# Shaping an antibody against a YopX domain protein

How does an antibody grip a surface that mixes oily side chains with charged ones? Burying nonpolar groups is favorable, but a charge stripped of water needs a partner. That is the problem posed by this site on a YopX protein domain-containing protein from Lactobacillaceae.

Target: MNYRNGRKINVGDILWAKAARWIVTDNYQMRLIGKEMEFTQTILPAFVEYVGNVHENPELLEADK

Starting antibody Fv: VH: EVQLQESGPGLVKPGGSLSLSCAASGFTFSINRMSWVRQTPERGLEWVAYIKDDGTTSYAPSTVKGRFTVSRDNAKNTLYLQMNSLTSEDTAVYYCAAIVPGRGYYKFYWGQGTLVTVSS VL: DIQMTQSPASLSASVGDRVTITCRASENIYDFLAWYQQKPGKSPKLLVYNDNRLQEGVPSRFSGSGSGTDFSLTISSLQPEDFATYYCQHLLEEPWTFGSGTKLEIK

In silico complex, binder last:
């Protein structure tokens, strides 16, 4: 499973899609980043944007109150 | 609490220019994407532009192509819109909007809006 | 650009009525659709995201449905506070265009 630019989608990647940030899970789905909700969706590779990963960009896991 | 405050209203003649600003608070501005959305008196909501946290921009090409420039200053928590070559069709209320995690899902937080009038 | 065709442009209904507003996308947007409510003098409020999910604090009489290109917002029992203009918006790719709006008037 690859991004539009041909790079591999990895577990722990942080995506932008559907006006939100998501984390790539072990089963190659995306889970909504936010403090009040756990919400998992299918990745449509053509419509997701890589914005970081959990190791290098922990600030992107921040949820505002 | 998330707050967005657009600069005050503007009156400009056709062909003129106007700069809008939006002061943001209550969220981490530097990691969140920002948008300008306008609402015309006879029409509904129109997306104008957005800007990523890294400064990369996108514009509504059929409406504002080449005349508007969006920018941000992450140190000042401020979003900007430079509007040039204005026509009467650009008369609208302009909203600053932020996409921020909220209860439930990500929310568009909206400013109160600022009226831009393009008139002779 | 993906165009969103919203209908009707206006609608009059009575308290207690079931009301349905439709939105059609010019190409497949999957489930990348949101619905907003805007009352006079106020900024828009998110009602439904991801096609059919209610935002927190939105009454359960609101529901979204559809997929692909054809979507609808239904109010199962119209209340006086539901007088507003309703917009759909796609979130597939920029530009994130809106429908033209439906003004709901209470008889």
């Amino acid at each position: 499973m690859n991004y539009r630019n041909g790079r591999k989608i990895n577990v722990g990647d942080i995506l932008w899609a559907k006006a939100a940030r998501w984390i790539v899970t072990d089963n190659y789905q995306m889970r909504l980043i936010g403090k009040e909700m756990e919400f998992t969706q299918t990745i449509l590779p053509a419509f997701v944007e890589y914005v970081g990963n959990v190791h290098e960009n922990p600030e992107l896991l921040e949820a505002d109150k | 609490e998330v707050q967005l405050q657009e600069s005050g209203p503007g009156l400009v003649k056709p062909g003129g220019s106007l700069s809008l600003s939006c002061a943001a608070s209550g969220f981490t501005f530097s990691i969140n994407r920002m948008s300008w959305v306008r609402q015309t008196p006879e029409r509904g909501l129109e997306w104008v532009a957005y800007i990523k946290d890294d400064g990369t921009t996108s514009y509504a090409p059929s409406t504002v192509k080449g005349r508007f420039t969006v920018s941000r200053d992450n140190a000042k928590n401020t979003l900007y819109l430079q509007m040039n070559s204005l026509t009467s069709e650009d008369t609208a209320v302009y909203y600053c909007a932020a996409i921020v995690p909220g209860r439930g899902y990500y929310k568009f937080y909206w400013g109160q809006g600022t009226l831009v009038t393009v008139s002779s | 650009d993906i165009q969103m065709t919203q209908s009707p442009a206006s609608l009059s209904a009575s308290v207690g009525d079931r009301v349905t507003i439709t939105c059609r996308a010019s190409e497949n947007i999957y489930d990348f659709l949101a619905w907003y409510q805007q009352k006079p003098g106020k900024s828009p409020k998110l009602l439904v995201y991801n096609d059919n999910r209610l935002q927190e604090g939105v009454p359960s009489r609101f529901s979204g449905s559809g997929s692909g290109t054809d979507f609808s917002l239904t109010i199962s029992s119209l209340q006086p506070e539901d007088f507003a203009t309703y917009y759909c918006q796609h979130l597939l790719e920029e530009p994130w265009t809106f429908g033209s709006g439906t003004k709901l008037e209470i008889k």

Every structure and effect here is computed by a prediction model, and none is measured. Numbering is sequential along each chain. Antibody residues carry VH or VL; unlabelled residues belong to the target. Each variant is compared with the reference, the best design so far.

## VH T28G + R103E + Y106R, VL Y30H

Would this variant bind better or worse than the reference?

Prediction: Much worse. In the reference, VH Thr28 hydrogen-bonds to Glu62, VH Arg103 touches Glu36, VH Tyr106 lies against Ala20, Arg21, Leu32 and Ile33, and VL Tyr30 meets Leu44 and Phe47. The variant cannot be placed reliably. Like charges near Glu36 and Arg21 might repel, but no substitution can be singled out.

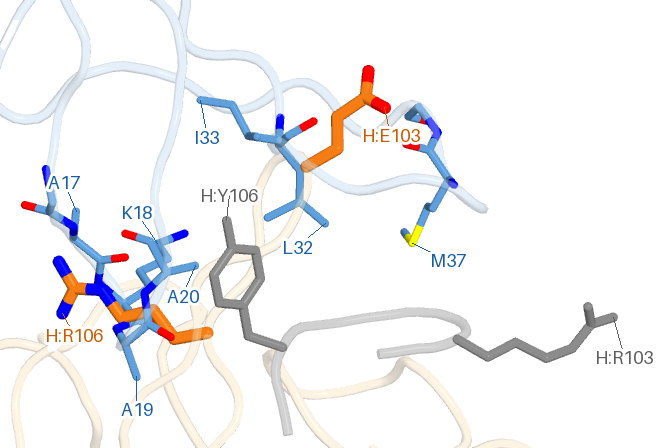
VH Y106R + R103E, overlaid on the earlier pose near Ala20, Leu32 and Ile33, with old side chains gray, new ones orange and target residues blue. Throughout, dashed lines are the polar contacts of just the one model drawn; a bond that most other predictions lack is treated as absent in the text.

## VH Y105D

Is this substitution harmful or helpful?

Prediction: Harmful. In CDR-H3, VH Tyr105 hydrogen-bonds to the Lys18 backbone and covers Ala20, Trp22, Leu32 and Phe39. Aspartate trades all this for a salt bridge with Lys35, apparently poor compensation for uncovering a nonpolar patch.

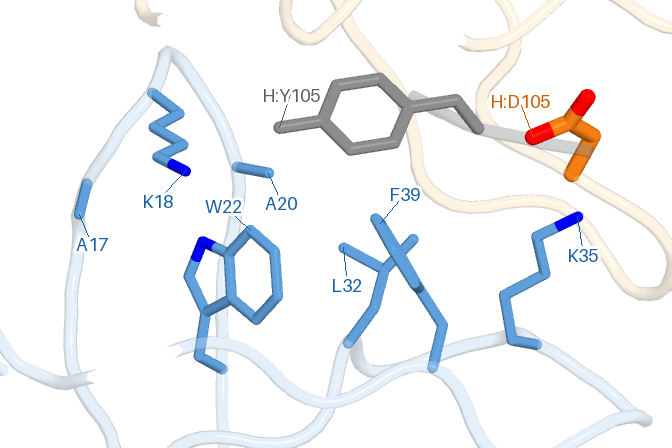
VH Y105D with Trp22, Leu32, Lys35 and Phe39.

## VH F27Y + Y105F, VL Y30E + L91N

Which binds more strongly, variant or reference?

Prediction: The reference, by far. VH Phe27 originally touches Asp64, and VL Leu91 touches Ala19. The variant removes the VH Tyr105 hydroxyl and puts polar groups where Ala19, Leu44 and Phe47 had nonpolar partners. Either could be costly, but without a trustworthy pose the cause stays open.

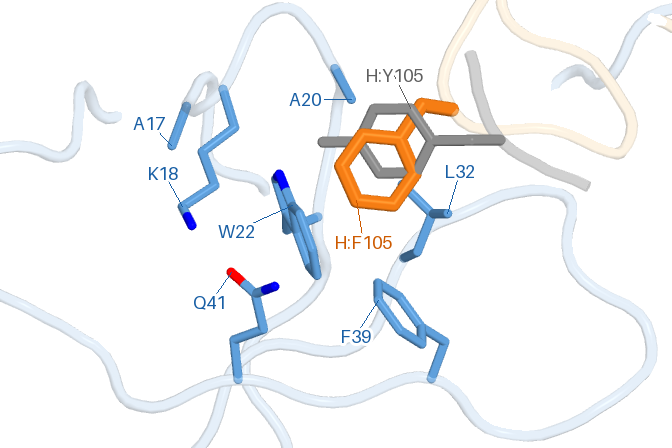
VH Y105F with Lys18, Trp22 and Phe39.

## VH G102R

What does this substitution do to binding?

Prediction: It reduces binding. VH Gly102 has no consistent contact, whereas arginine reaches Asp64 and hydrogen-bonds to its backbone. However, VH Val100 loses Asp64, and VH Tyr105 loses Trp22 and Leu32. The added side chain may unsettle CDR-H3.

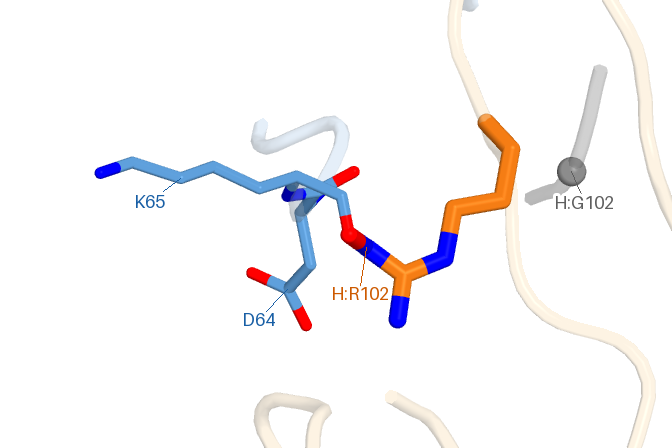
VH G102R with Asp64 and Lys65.

## VH I99F + G104S, VL N50T + L91F

Does binding survive these substitutions intact?

Prediction: Yes, and it improves. VH Phe99 keeps isoleucine's contact with Ala19 but not Trp16, and VH Ser104 makes no lasting contact where glycine made only faint ones. VL Thr50 retains asparagine's Lys18 hydrogen bond and Phe39 contact but loses Gln41. VL Phe91 meets Lys18, where leucine met Ala19.

The neighbors shift too: VH Tyr105 leaves Trp22, Leu32 and Phe39, VH Pro101 gains Ile33, and VL Tyr49 hydrogen-bonds to the Lys18 backbone. A snugger fit around that lysine may help, though the credit belongs to the whole set. This variant becomes the reference.

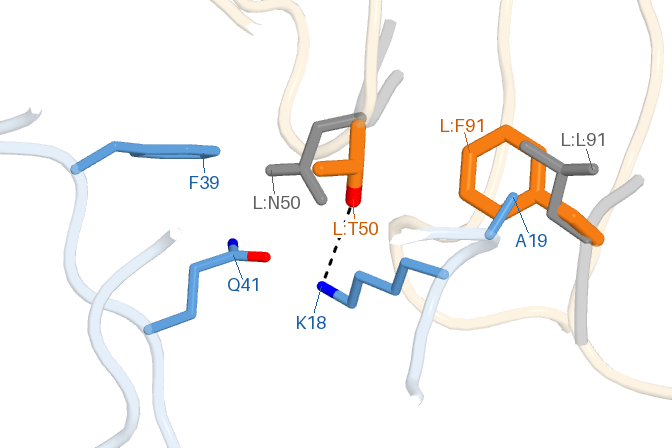
VL N50T + L91F with Lys18, Ala19, Phe39 and Gln41.

## VH G102Y + R103K + S104V, VL Y49E

Should we expect tighter or looser binding?

Prediction: Much looser. VH Tyr102 finds no stable partner, and VH Lys103 lacks arginine's backbone hydrogen bond with Asp64, although VH Val104 gains Glu36. VL Glu49 gives up tyrosine's hold on Lys18 and Phe39. Losses in both chains probably contribute.

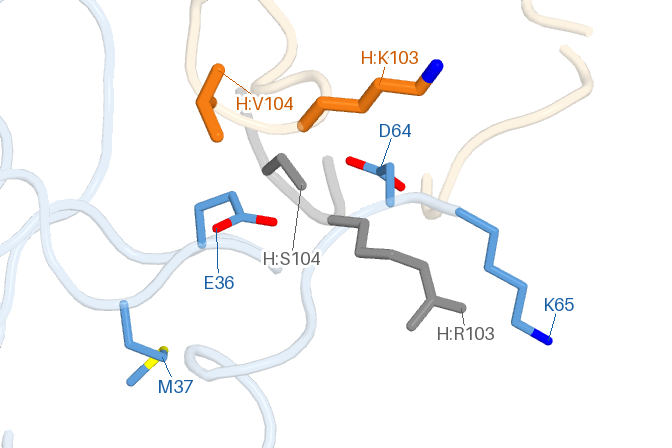
VH R103K + S104V with Glu36, Met37 and Asp64.

## VH K52R + G102T, VL Y30N + F32N

Do these substitutions help or harm the complex?

Prediction: They harm it greatly. VH Arg52 preserves the Glu49 salt bridge, and VH Thr102, like glycine, only grazes the target. VL Asn30 keeps Phe47 but loses Leu44; VL Asn32 loses both while hydrogen-bonding to the Lys18 backbone. Small amides seem poor replacements for rings here, though the CDR-H3 change could also matter.

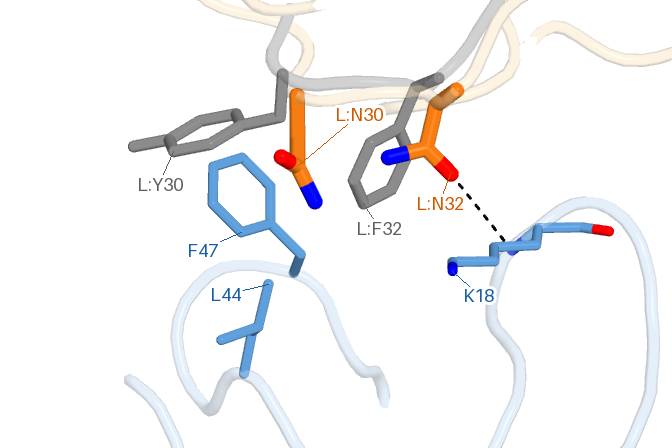
VL F32N + Y30N with Lys18, Leu44 and Phe47, the old binder overlaid on the new pose.

## VL R53Y

How does this variant rank against the reference?

Prediction: They look equivalent. In CDR-L2, arginine and tyrosine both rest against Phe39, suggesting that the positive charge is dispensable. VL Thr50 loses its Lys18 hydrogen bond and Phe39 contact with little net effect. The reference stays.

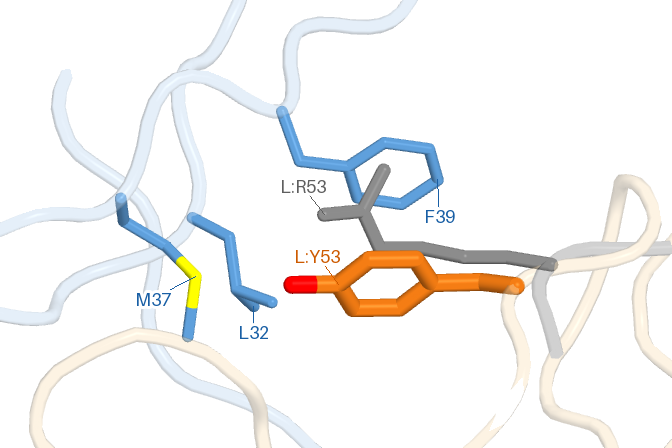
VL R53Y with Leu32, Met37 and Phe39.

## VL D51N

What is the consequence for binding?

Prediction: Enhanced binding. VL Asp51 only brushes Phe39 and Gln41, and asparagine has no persistent contact, so local contacts do not explain the gain. Elsewhere, VH Arg103 adds backbone hydrogen bonds with Lys35 and Met37, and VL Tyr49 reaches Leu32. Removing the charge may let the loops settle differently. This variant becomes the reference.

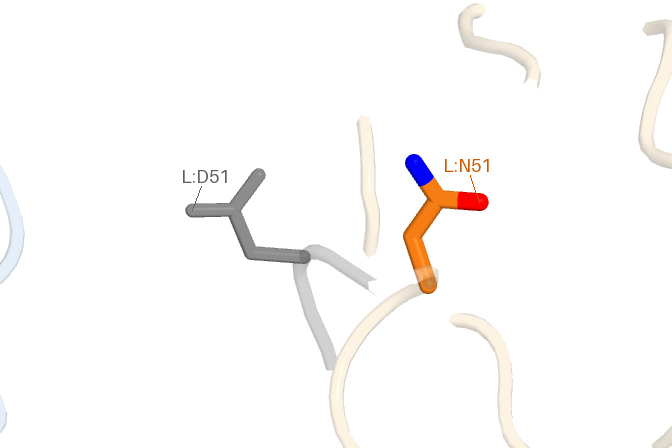
VL D51N, the old binder overlaid on the new pose, with no target residue close enough to draw.

## VH R33K + K52I + P101L, VL E93W

Does binding hold up under these substitutions?

Prediction: No, it weakens sharply, and no dependable pose emerges. In the reference, VH Arg33 and VH Lys52 form salt bridges with Glu49, VH Pro101 nestles against Arg21, Ile33 and Ala63, and VL Glu93 skims Phe47. Isoleucine cannot pair with a carboxylate, and leucine lacks proline's rigidity; either might contribute.

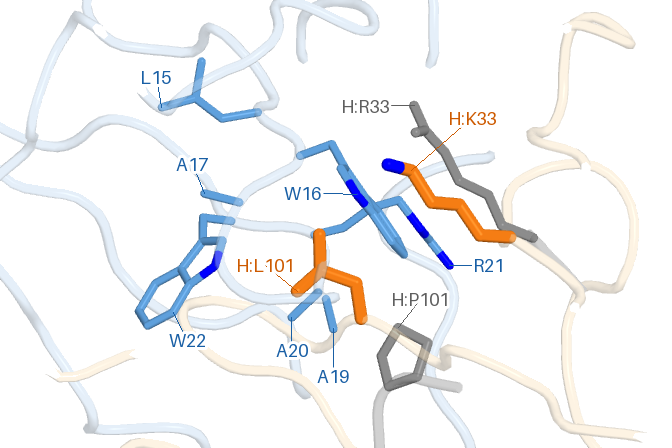
VH P101L + R33K, overlaid on the earlier pose near Trp16, Ala19 and Arg21.

## VH G102Y

On its own, does this tyrosine strengthen or weaken the antibody's grip?

Prediction: It weakens the grip severely. VH Gly102 lies lightly against Ile33, Gly34, Lys35, Met37, Ala63 and Asp64. Tyrosine engages Asp64, but VH Pro101 loses Ile33 and VH Arg103 loses its backbone bond and packing with Glu36. As with arginine, the loop seems to accommodate a side chain at its neighbors' expense.

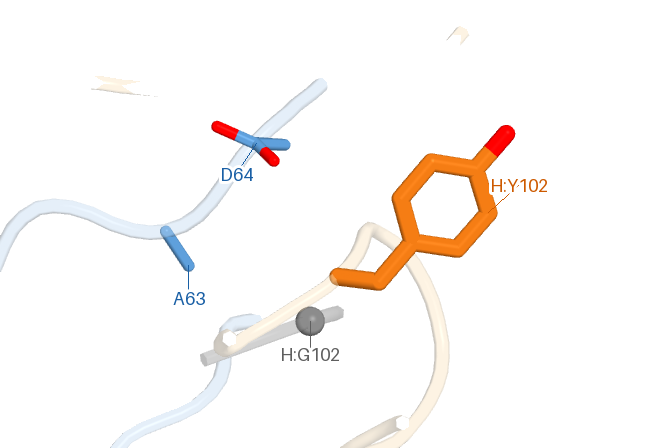
VH G102Y with Ala63 and Asp64.

## VL Y49F

Is removing this hydroxyl helpful or harmful?

Prediction: Harmful. VL Tyr49, a framework residue, hydrogen-bonds to the Lys18 backbone and contacts Lys18, Trp22, Leu32 and Phe39. Phenylalanine keeps only the Lys18 packing, so the hydroxyl probably anchors the ring on the nonpolar patch.

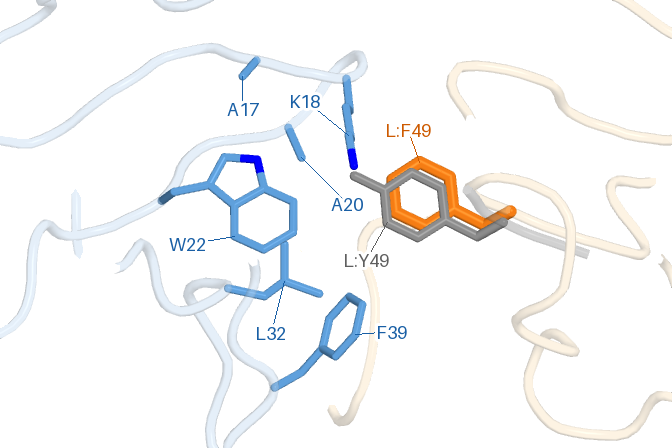
VL Y49F with Lys18, Trp22, Leu32 and Phe39.

## VH I31M + Y105W, VL Y30F + F91I

Which is the stronger binder, this variant or the reference?

Prediction: The reference, by a wide margin. VH Met31 keeps Glu59 and Leu60 and adds a backbone hydrogen bond to Arg21. VH Trp105 finds no firm contact where tyrosine grazed Met37. VL Phe30 retains Leu44 and Phe47, while VL Ile91 keeps Lys18 but loses Ala19. Hydrogen bonds to Glu62, Met37 and Asp64 disappear elsewhere, and the modest local changes do not reveal the cause.

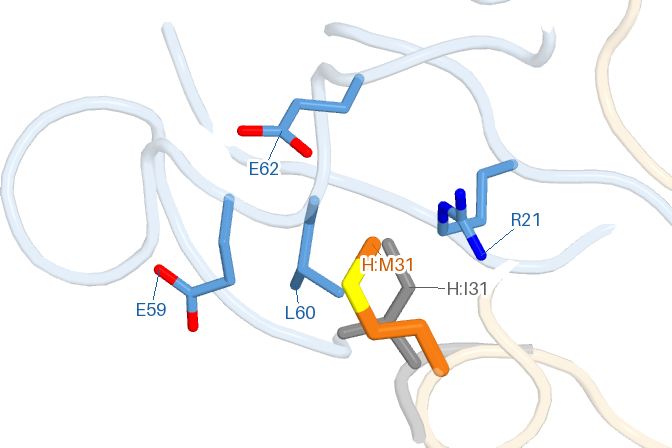
VH I31M with Arg21, Glu59, Leu60 and Glu62.

## VH T28H

How does binding respond to this substitution?

Prediction: It strengthens. In CDR-H1, threonine and histidine both hydrogen-bond to Glu62. The imidazole may meet the carboxylate at a better angle, but the contacts themselves show no difference. This variant becomes the reference.

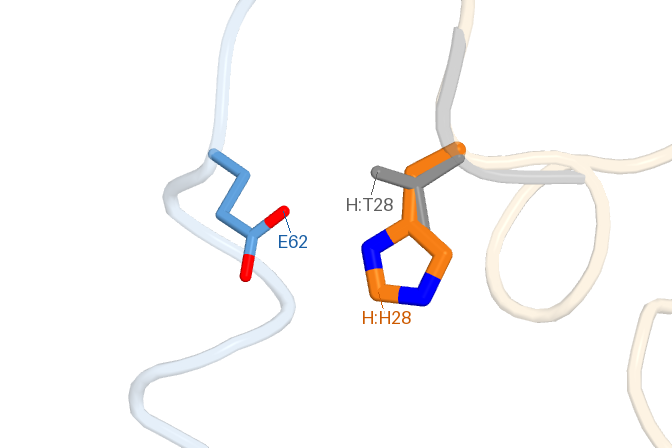
VH T28H with Glu62.

## VH Y106D

Does binding remain intact with aspartate here?

Prediction: No, it falls steeply. VH Tyr106 covers Ala20, Arg21 and Leu32 and hydrogen-bonds to the Arg21 backbone. Aspartate merely grazes Leu32, forming no salt bridge with Arg21. This spot appears to need a broad ring more than an opposite charge.

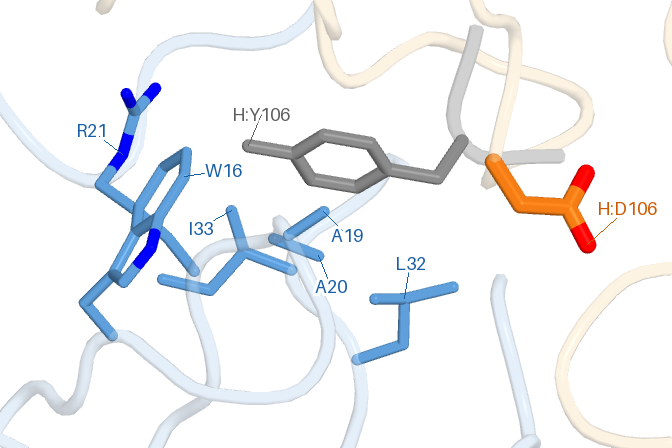
VH Y106D with Ala20, Arg21 and Leu32.

## VH G102F

Would phenylalanine here improve or reduce binding?

Prediction: It greatly reduces binding. The ring rests on Asp64 in place of glycine's light contacts, while VH Pro101 loses Arg21, VH Arg103 loses its Met37 backbone bond, and VL Tyr49 loses Leu32. Arginine, tyrosine and phenylalanine each fare worse alone, suggesting a need for glycine's small size or backbone freedom.

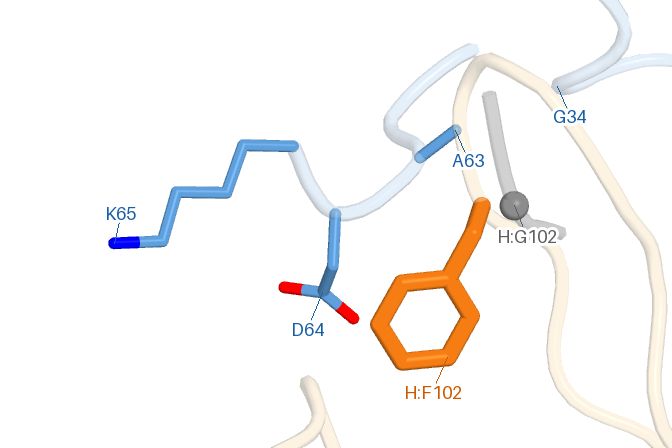
VH G102F with Gly34, Ala63 and Asp64.

## What this target wants

The best design carries VH T28H + I99F + G104S and VL N50T + D51N + L91F. It is predicted to bind far better than the starting antibody, with moderate confidence in the modelled interface.

Final design: VH: EVQLQESGPGLVKPGGSLSLSCAASGFHFSINRMSWVRQTPERGLEWVAYIKDDGTTSYAPSTVKGRFTVSRDNAKNTLYLQMNSLTSEDTAVYYCAAFVPGRSYYKFYWGQGTLVTVSS VL: DIQMTQSPASLSASVGDRVTITCRASENIYDFLAWYQQKPGKSPKLLVYTNNRLQEGVPSRFSGSGSGTDFSLTISSLQPEDFATYYCQHFLEEPWTFGSGTKLEIK

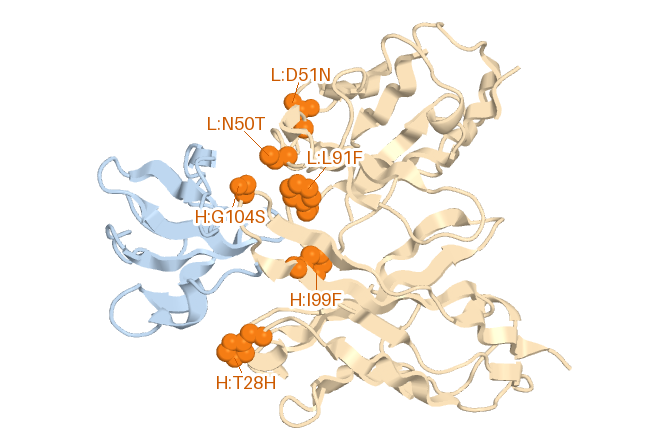
The final complex, with the target pale blue, the binder pale orange and substituted side chains as orange spheres.

The predictions favor tyrosines that combine nonpolar contact with a hydrogen bond to the target's backbone: VH Tyr106 at Ala20, Arg21 and Leu32, and VL Tyr49 at Lys18, Trp22, Leu32 and Phe39. They favor glycine at VH 102, between VH Pro101 and VH Arg103, whose backbones bond to the target. Histidine is preferred to threonine at VH 28, facing Glu62, and asparagine to aspartate at VL 51. VL 53 accepts arginine or tyrosine.

Other features are supported only by contacts and combined substitutions: rings at VL 30 and 32 over Leu44 and Phe47, phenylalanines at VH 99 and VL 91 near Ala19 and Lys18, and positive charges at VH 33 and 52 for Glu49. VL Asp31 and VL Thr50 give Lys18 polar partners.

The predictions argue against bulk at VH 102, removing the VL Tyr49 hydroxyl, and replacing a well-seated ring with aspartate, even when that buys a salt bridge.